Student: The target is a putative toxin-antitoxin system toxin component of the PIN family, from bacteria.

Target sequence: MKVIIDTNVLLSAAWKDKTPEEVVLWILSQDDWEWVVSEDILTEYREVIHREKFGLDSEILDRWETIIRELTTLIDINIDIEFPRDKRDAKFLACALISQADYFITGDKDFSEAKKIINTTVISVSAFKNLVIQK

Starting nanobody, numbered sequentially: QVQLVESGGGLVQAGGSLRLSCAASGYTPDFLVAGWFRQAPGKEREGVAAMSSFSDSRLYADSVKGRFTISRDKGKNTVYLQMDSLKPEDTATYYCAARFAGGAPSRERQWGQGTQVTVSS

In silico complex, binder last:
């Protein structure tokens, strides 16, 4: 199983929000699950978690930097694929298409146009916990 | 190279308790993720409990929630599974597993050899 995690979900987990943190831990603890990323996704992760306004402790930052570097599966996005109506999330949608990801865990998002192209289940953090983890 | 060694398994009556230990040997960085898995004869291996170095969250399988507690010894790179109110269906080989920073292969889970837990009625 392959999962893509939106940057805001990662940030929430780094803030120690209960449900995002538990979902990320569960994915990392499963033998048959992969947290997939692209270079563009990793760049966004690093930039966002290091923003001074979020005030994350340096020890927490070092641990999450290590996690996203070492415990993710890097997918090569070598095809120019555009999502004209979802430009802010295009990097995640491109990764979802190329990796054949099973889930994209994000906030309360509606990707009605992109869902016509990708086969990835777009799911909230709470829904993933309730329907995938606790099933 | 890291080697994980489980201990504390054995035979116990239903309702009893056991504490499993998982010690890493050799030079080891801190773990990123650690957990316990179990496999009963004729069944698939299942996750029992998990923890990480990045959070205070602990995960448990529904079948053990409230009865089992995962913990660590911060200074010794040792992970524990406290098993209380044991049931015959908890009978299995228990394995610890961990993923470590910076080691090759850091992305791959390292496994112990397993320890047997047998719960008699």
């Amino acid at each position: 199983m392959k999962v893509i995690i939106d940057t805001n979900v990662l940030l929430s987990a780094a803030w120690k929000d209960k449900t995002p943190e538990e979902v990320v831990l569960w994915i990392l603890s499963q033998d048959d699950w992969e947290w997939v990323v692209s270079e563009d996704i990793l760049t966004e992760y690093r930039e966002v978690i290091h923003r001074e306004k979020f005030g994350l402790d340096s020890e927490i930052l070092d641990r999450w930097e290590t996690i996203i570097r070492e415990l993710t599966t890097l997918i090569d996005i070598n095809i120019d694929i555009e999502f004209p109506r979802d430009k802010r999330d295009a990097k995640f949608l491109a990764c979802a298409l190329i990796s054949q990801a099973d889930y994209f865990i994000t906030g309360d998002k509606d990707f009605s146009e992109a869902k016509k192209i990708i086969n990835t289940t777009v799911i909230s953090v709470s829904a993933f916990k309730n329907l995938v983890i606790q099933k | 190279q890291v080697q994980l060694v489980e201990s504390g398994g054995g035979l116990v009556q239903a309702g009893g308790s056991l504490r499993l230990s998982c010690a890493a040997s050799g030079y080891t960085p801190d773990f990123l993720v650690a957990g316990w898995f179990r496999q009963a004869p004729g069944k698939e291996r299942e996750g029992v409990a998990a923890m990480s170095s990045f959070s205070d969250s602990r995960l448990y399988a529904d079948s053990v929630k409230g009865r089992f507690t995962i913990s660590r010894d911060k200074g010794k790179n040792t992970v524990y599974l406290q098993m209380d109110s044991l049931k015959p269906e908890d009978t299995a080989t228990y394995y610890c597993a961990a993923r470590f920073a910076g080691g090759a292969p850091s992305r791959e889970r390292q496994w112990g050899q397993g320890t047997q837990v047998t719960v008699s009625s």

Tutor: Every structure and outcome here is computed, not measured.

Student: What's the predicted effect of S52L on binding?

Tutor: Positive. In CDR2, S52 only grazes the target's L25, while leucine packs against both L25 and E21, probably filling space that serine leaves empty. Other contacts shift: the binder's D30 gains a salt bridge to target R63, and its R45 loses one to target D31. This variant becomes the incumbent.

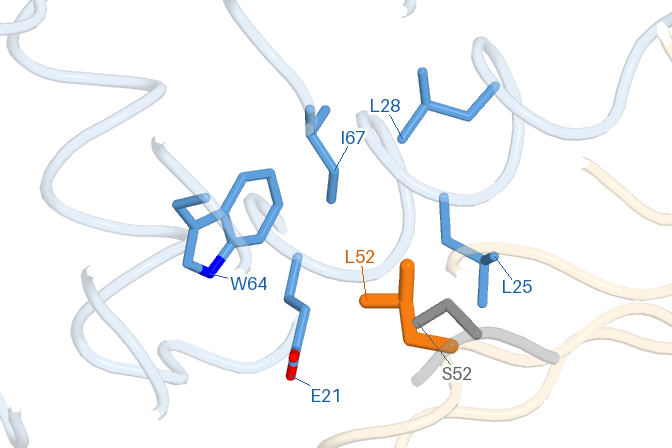
S52L, old side chain gray and new orange, with target residues E21, L25 and W64 among those in blue. In every panel, a dashed line is a polar contact in that particular model; the discussion ignores those that don't recur across predictions.

Student: With R58F, would the binder hold the target more firmly?

Tutor: No, less firmly, by prediction. This CDR2 arginine only brushes the target's L25, and phenylalanine only brushes E22 and L25. Such marginal contacts don't explain the loss.

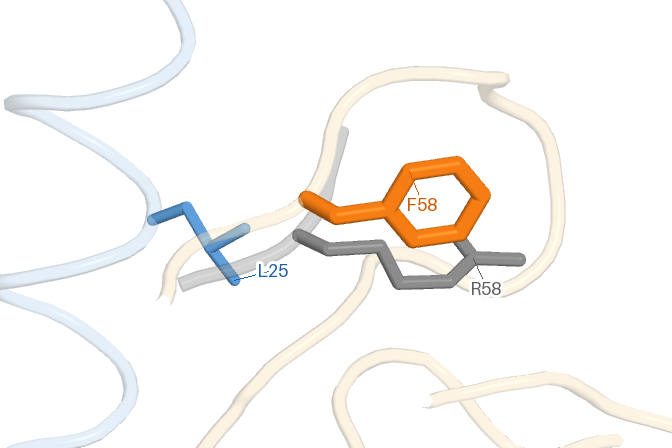
R58F beside target L25.

Student: Give me a call on F31I+R99K+P105N+R109L: keep, cut, or indifferent?

Tutor: Keep; predicted binding improves. In CDR3, K99 preserves arginine's hydrogen bond to the target's L28 backbone and its packing on L71. L109 merely rests against target D31, giving up a salt bridge there and backbone hydrogen bonds to L28, S29 and Q30. Binder positions 31 and 105 make no lasting contact before or after. Elsewhere, the binder's L52 gains target W64, and its R107 gains L71 and T72. No single mutation can take the credit, and all four enter the incumbent.

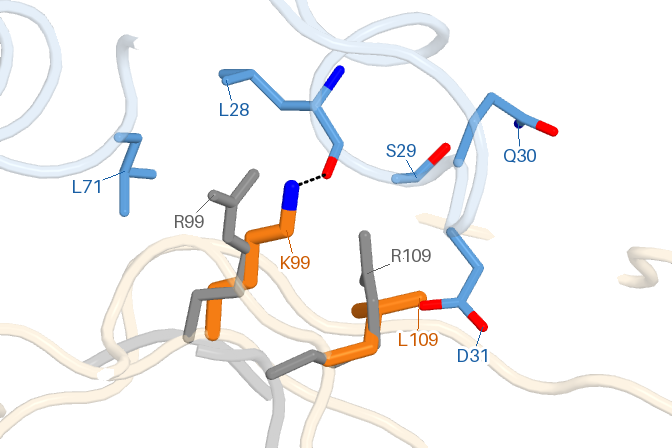
R109L and R99K with target L28, S29, Q30, D31 and L71.

Student: Does A104P do anything to binding at all?

Tutor: Not really, it's predicted to be neutral. Neither alanine nor proline at this CDR3 position keeps contact with the target. The incumbent stays.

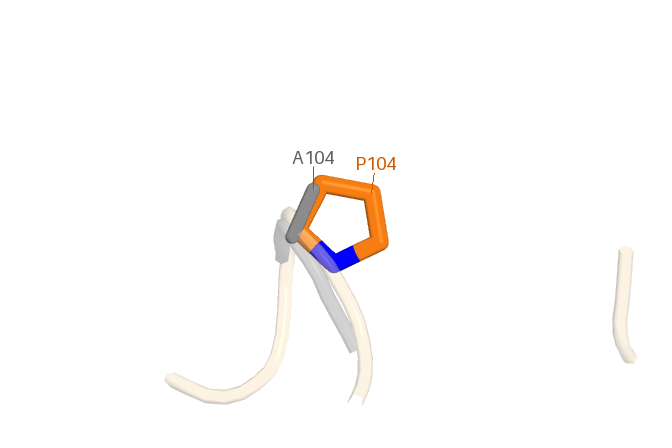
A104P, with no target residue near enough to draw.

Student: Does L52Y+S57P+L59T give the target a stronger partner than the incumbent?

Tutor: No, a weaker one in the model. Within CDR2, Y52 keeps leucine's packing and adds hydrogen bonds to the target's E21 and L25 backbone, while P57 meets E21 as serine does. The shorter, more polar T59 loses target W26. That lost hydrophobic contact may outweigh the new bonds, though the mutations aren't separated.

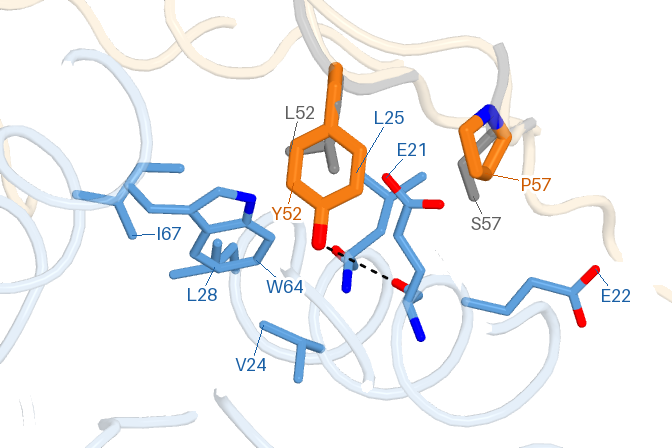
L52Y and S57P with target residues including E21, L25 and W64.

Student: What's the expected effect of L109H?

Tutor: Neutral. Histidine replaces leucine's packing on target D31 with a hydrogen bond and also touches S29, but the binder's V33 loses S29 and its W111 loses D31. The changes may cancel, and L109 stays.

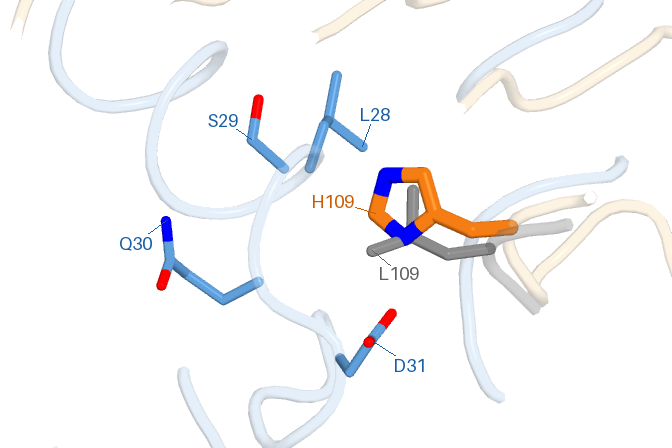
L109H with target L28, S29, Q30 and D31.

Student: Would L32Q make the binder hold on more firmly?

Tutor: No, the predicted hold is weaker. In CDR1, L32 lies against the target's T66 and L71. Glutamine is similar in size but polar, and trades both for a hydrogen bond to target R63. This patch seems to favor nonpolar packing.

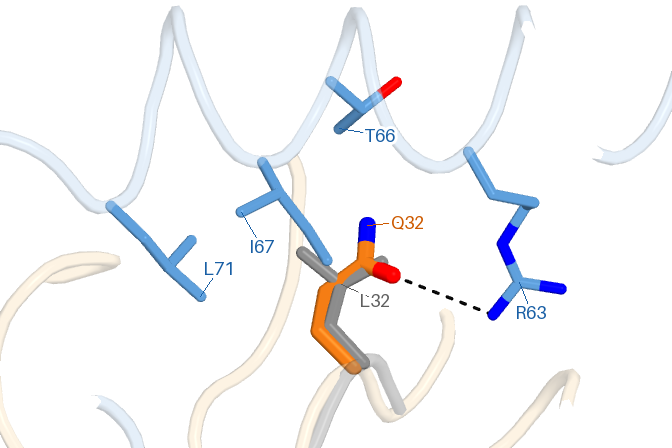
L32Q with target R63, T66, I67 and L71.

Student: Keep, cut, or indifferent on V33W+L52M+F54E+G102E?

Tutor: Cut; predicted binding is far worse. No reliable pose emerges, so I can only reason from the incumbent. Tryptophan may crowd the place where V33 meets target L28 and S29, and methionine alters a leucine that fits against L25 and W64. E54 brings charge to where phenylalanine meets target W64 and I67. E102 puts an acid where glycine's backbone bonds to the target's acidic E70. Any of these could contribute.

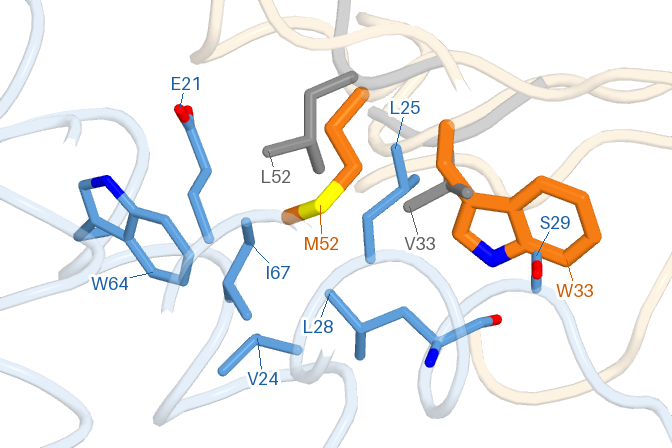
L52M and V33W laid onto the earlier design's pose, with target residues including L25, L28, S29 and W64.

Student: Does S57A+R58K+K99V+L109F change binding at all?

Tutor: Yes, it's predicted to weaken it greatly. V99 still touches target L71 but cannot donate lysine's hydrogen bond to the L28 backbone. F109 moves from target D31 to S29, A57 still meets E21, and K58 stays marginal. The missing bond is a plausible cause, but it isn't isolated.

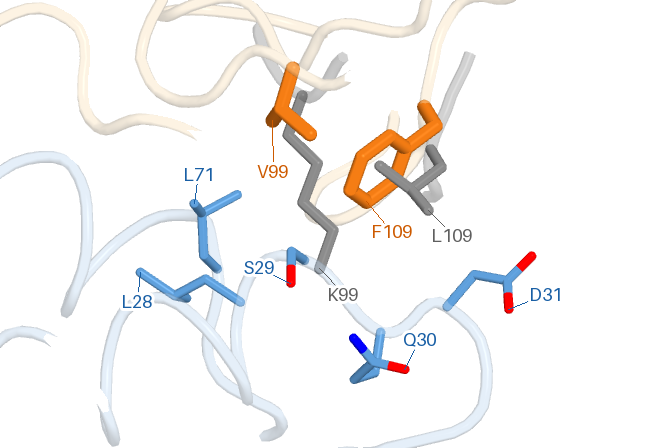
L109F and K99V with target L28, S29, Q30, D31 and L71.

Student: Could you check whether A50L+L52V+R58W+L59F makes a stronger partner?

Tutor: It makes a much weaker one in the prediction, with no trustworthy pose. In the incumbent, A50, L52 and L59 all press on the target's L25, and R58 skims it. Enlarging three of these while shortening the one at 52 may spoil the fit around that helix.

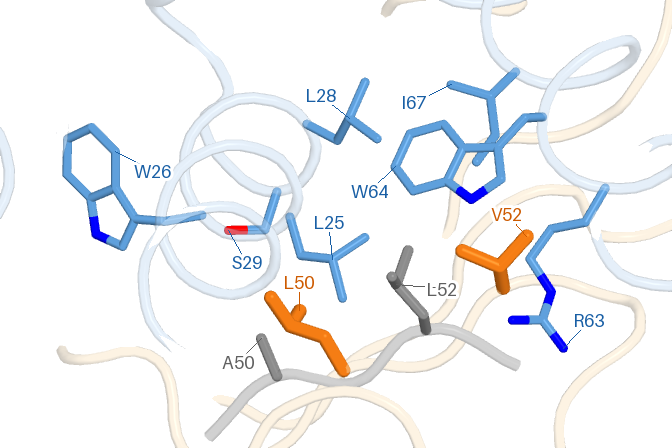
L52V and A50L with target residues including L25, W26 and W64.

Student: What's the predicted effect of V33I+S55I+S106I?

Tutor: Negative, strongly so. I33 retains target L28 and S29 and adds L25. In CDR2, I55 loses serine's hydrogen bond to target E21 and lies against K16 and I60 instead. In CDR3, I106 only grazes target E70, where serine sits closely. Both serines face glutamates, which probably suit a small hydroxyl better than a hydrocarbon, though the blame can't be divided.

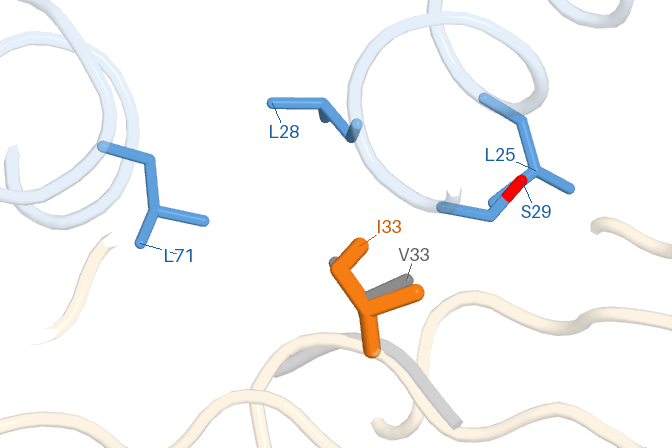
V33I with target L25, L28, S29 and L71.

Student: With L52I+R107S+L109F, would the grip be firmer?

Tutor: No, it's modelled as far looser. I52, branching nearer the backbone, keeps target L25 and gains L28 but loses E21 and W64. In CDR3, S107 gains a backbone hydrogen bond with target E70 and keeps L71, but lacks arginine's reach to T72 and T73. F109 spreads over target S29, Q30 and D31. The binder's F54 also loses W64, and its D30 loses the salt bridge to R63, so the damage may be distributed.

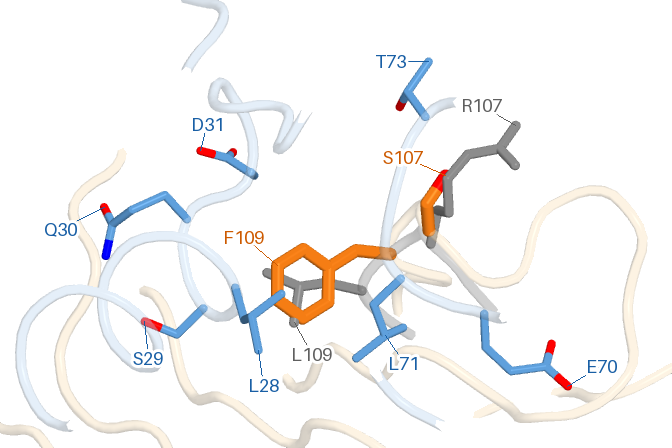
R107S and L109F with target residues including D31, E70, L71 and T73.

Student: What's your call on F54Q?

Tutor: Cut; predicted binding worsens. This CDR2 ring packs against the target's R63, W64 and I67, whereas glutamine leaves only a backbone hydrogen bond to R63. The binder's L52 also slips off target E21. The site appears to favor a large hydrophobic side chain.

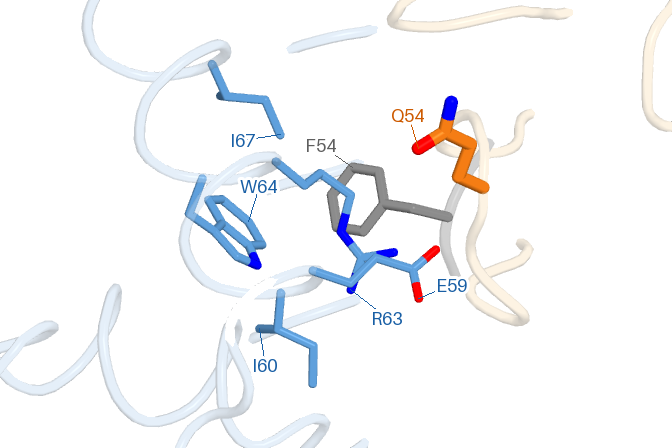
F54Q with target residues including R63, W64 and I67.

Student: Does T28D+S57A+A104P do anything to binding?

Tutor: Yes, it's predicted to strengthen it. A57 packs on target E21 just as serine does, and binder positions 28, in CDR1, and 104 have no lasting contact either way. The binder's L32 regains a contact with target I67, but the contacts explain little else. A104P is neutral alone, and the other two are never tried singly. All three join the incumbent.

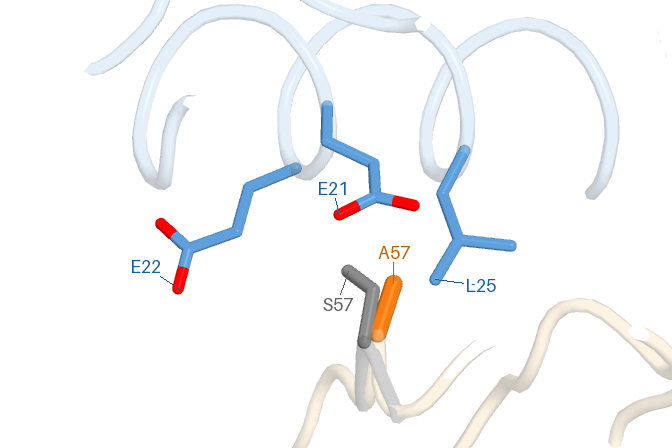
S57A with target E21, E22 and L25.

Student: Is L32N+A50Y+R107T a stronger partner for the target?

Tutor: No, a far weaker one by prediction. N32 loses leucine's close packing on target T66, I67 and L71, echoing L32Q. T107 keeps target L71 but loses T72 and T73. Y50 adds packing on target S29 and a hydrogen bond to Q30, yet the binder's L59 loses L25, perhaps displaced by the ring. All three may contribute.

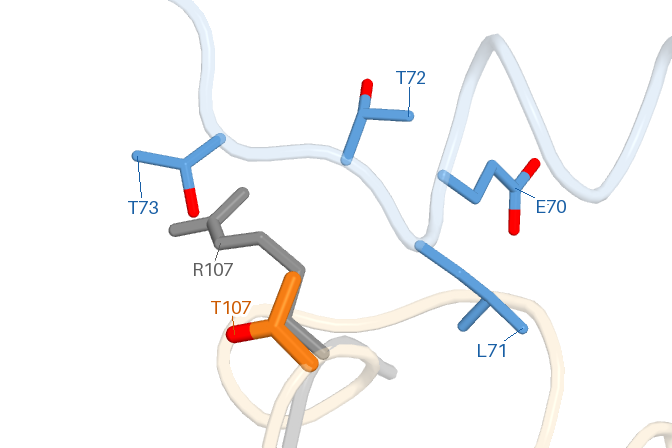
R107T with target E70, L71, T72 and T73.

Student: And the expected effect of R58P?

Tutor: Neutral. Like arginine, proline only skims the target's L25. The binder's L52 and A57 lose target E21 at no evident cost. Arginine's charge therefore seems dispensable, which leaves the R58F loss unexplained. The incumbent stays.

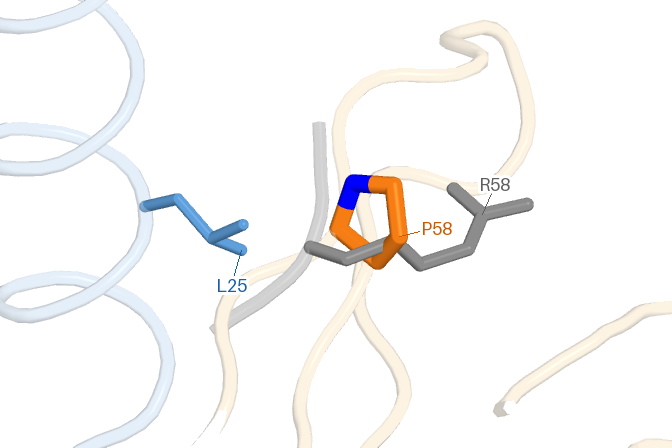
R58P beside target L25.

Student: Would A34V+G103I+E108K hold the target more firmly?

Tutor: No, about as firmly as before, in the prediction. Binder positions 34, in CDR1, and 108, in CDR3, make no persistent contact before or after, and I103 loses only glycine's faint touch on target E70. Lying off the interface probably explains the tolerance. The incumbent stays.

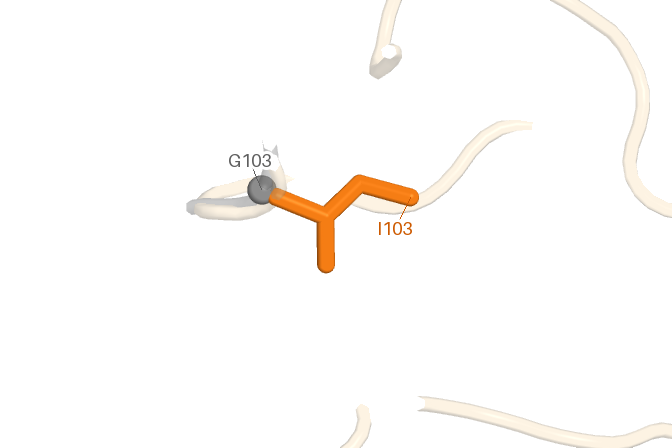
G103I, with no target residue close enough to show.

Student: Which design is best overall?

Tutor: The one carrying T28D+F31I+S52L+S57A+R99K+A104P+P105N+R109L. Its predicted binding is far better than the starting design's, and its interface is modelled with confidence.

Final sequence: QVQLVESGGGLVQAGGSLRLSCAASGYDPDILVAGWFRQAPGKEREGVAAMLSFSDARLYADSVKGRFTISRDKGKNTVYLQMDSLKPEDTATYYCAAKFAGGPNSRELQWGQGTQVTVSS

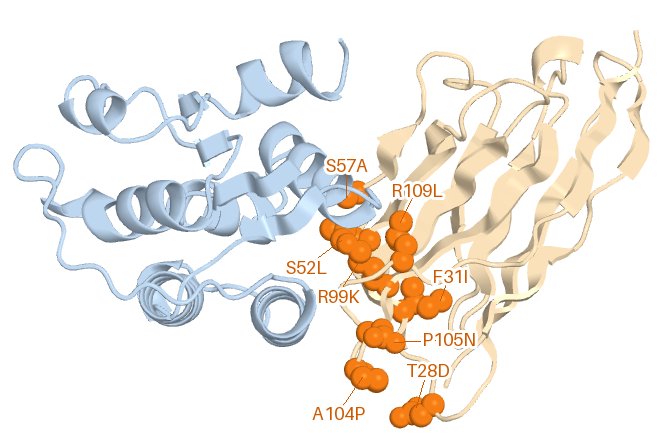
The final complex, target pale blue and binder pale orange, with side chains that differ from the start as orange spheres.

Student: So what does this target want from a binder?

Tutor: The predictions favor hydrophobic packing on its helices. Single mutations give the clearest evidence: leucine at binder position 52 against target L25, leucine at 32 against T66 and L71, and phenylalanine at 54 against R63, W64 and I67. The binder's A50, L59 and V33 extend that cover over target L25, W26, L28 and S29.

Around this, on weaker evidence from combined mutations, they favor lysine or arginine at binder position 99 to reach the target's L28 backbone, serines at 55 and 106 facing E21 and E70, and a long arginine at 107 along L71 to T73. In the final model, the binder's D30 also pairs with target R63, and its G102 backbone bonds to E70. Position 109 accepts leucine or histidine.

They argue against polar replacements at 32 or 54, phenylalanine at 58 and, more tentatively, extra bulk at 50 or valine or isoleucine at 52. Above all, they disfavor giving up hydrophobic packing for a new hydrogen bond at the heart of this interface.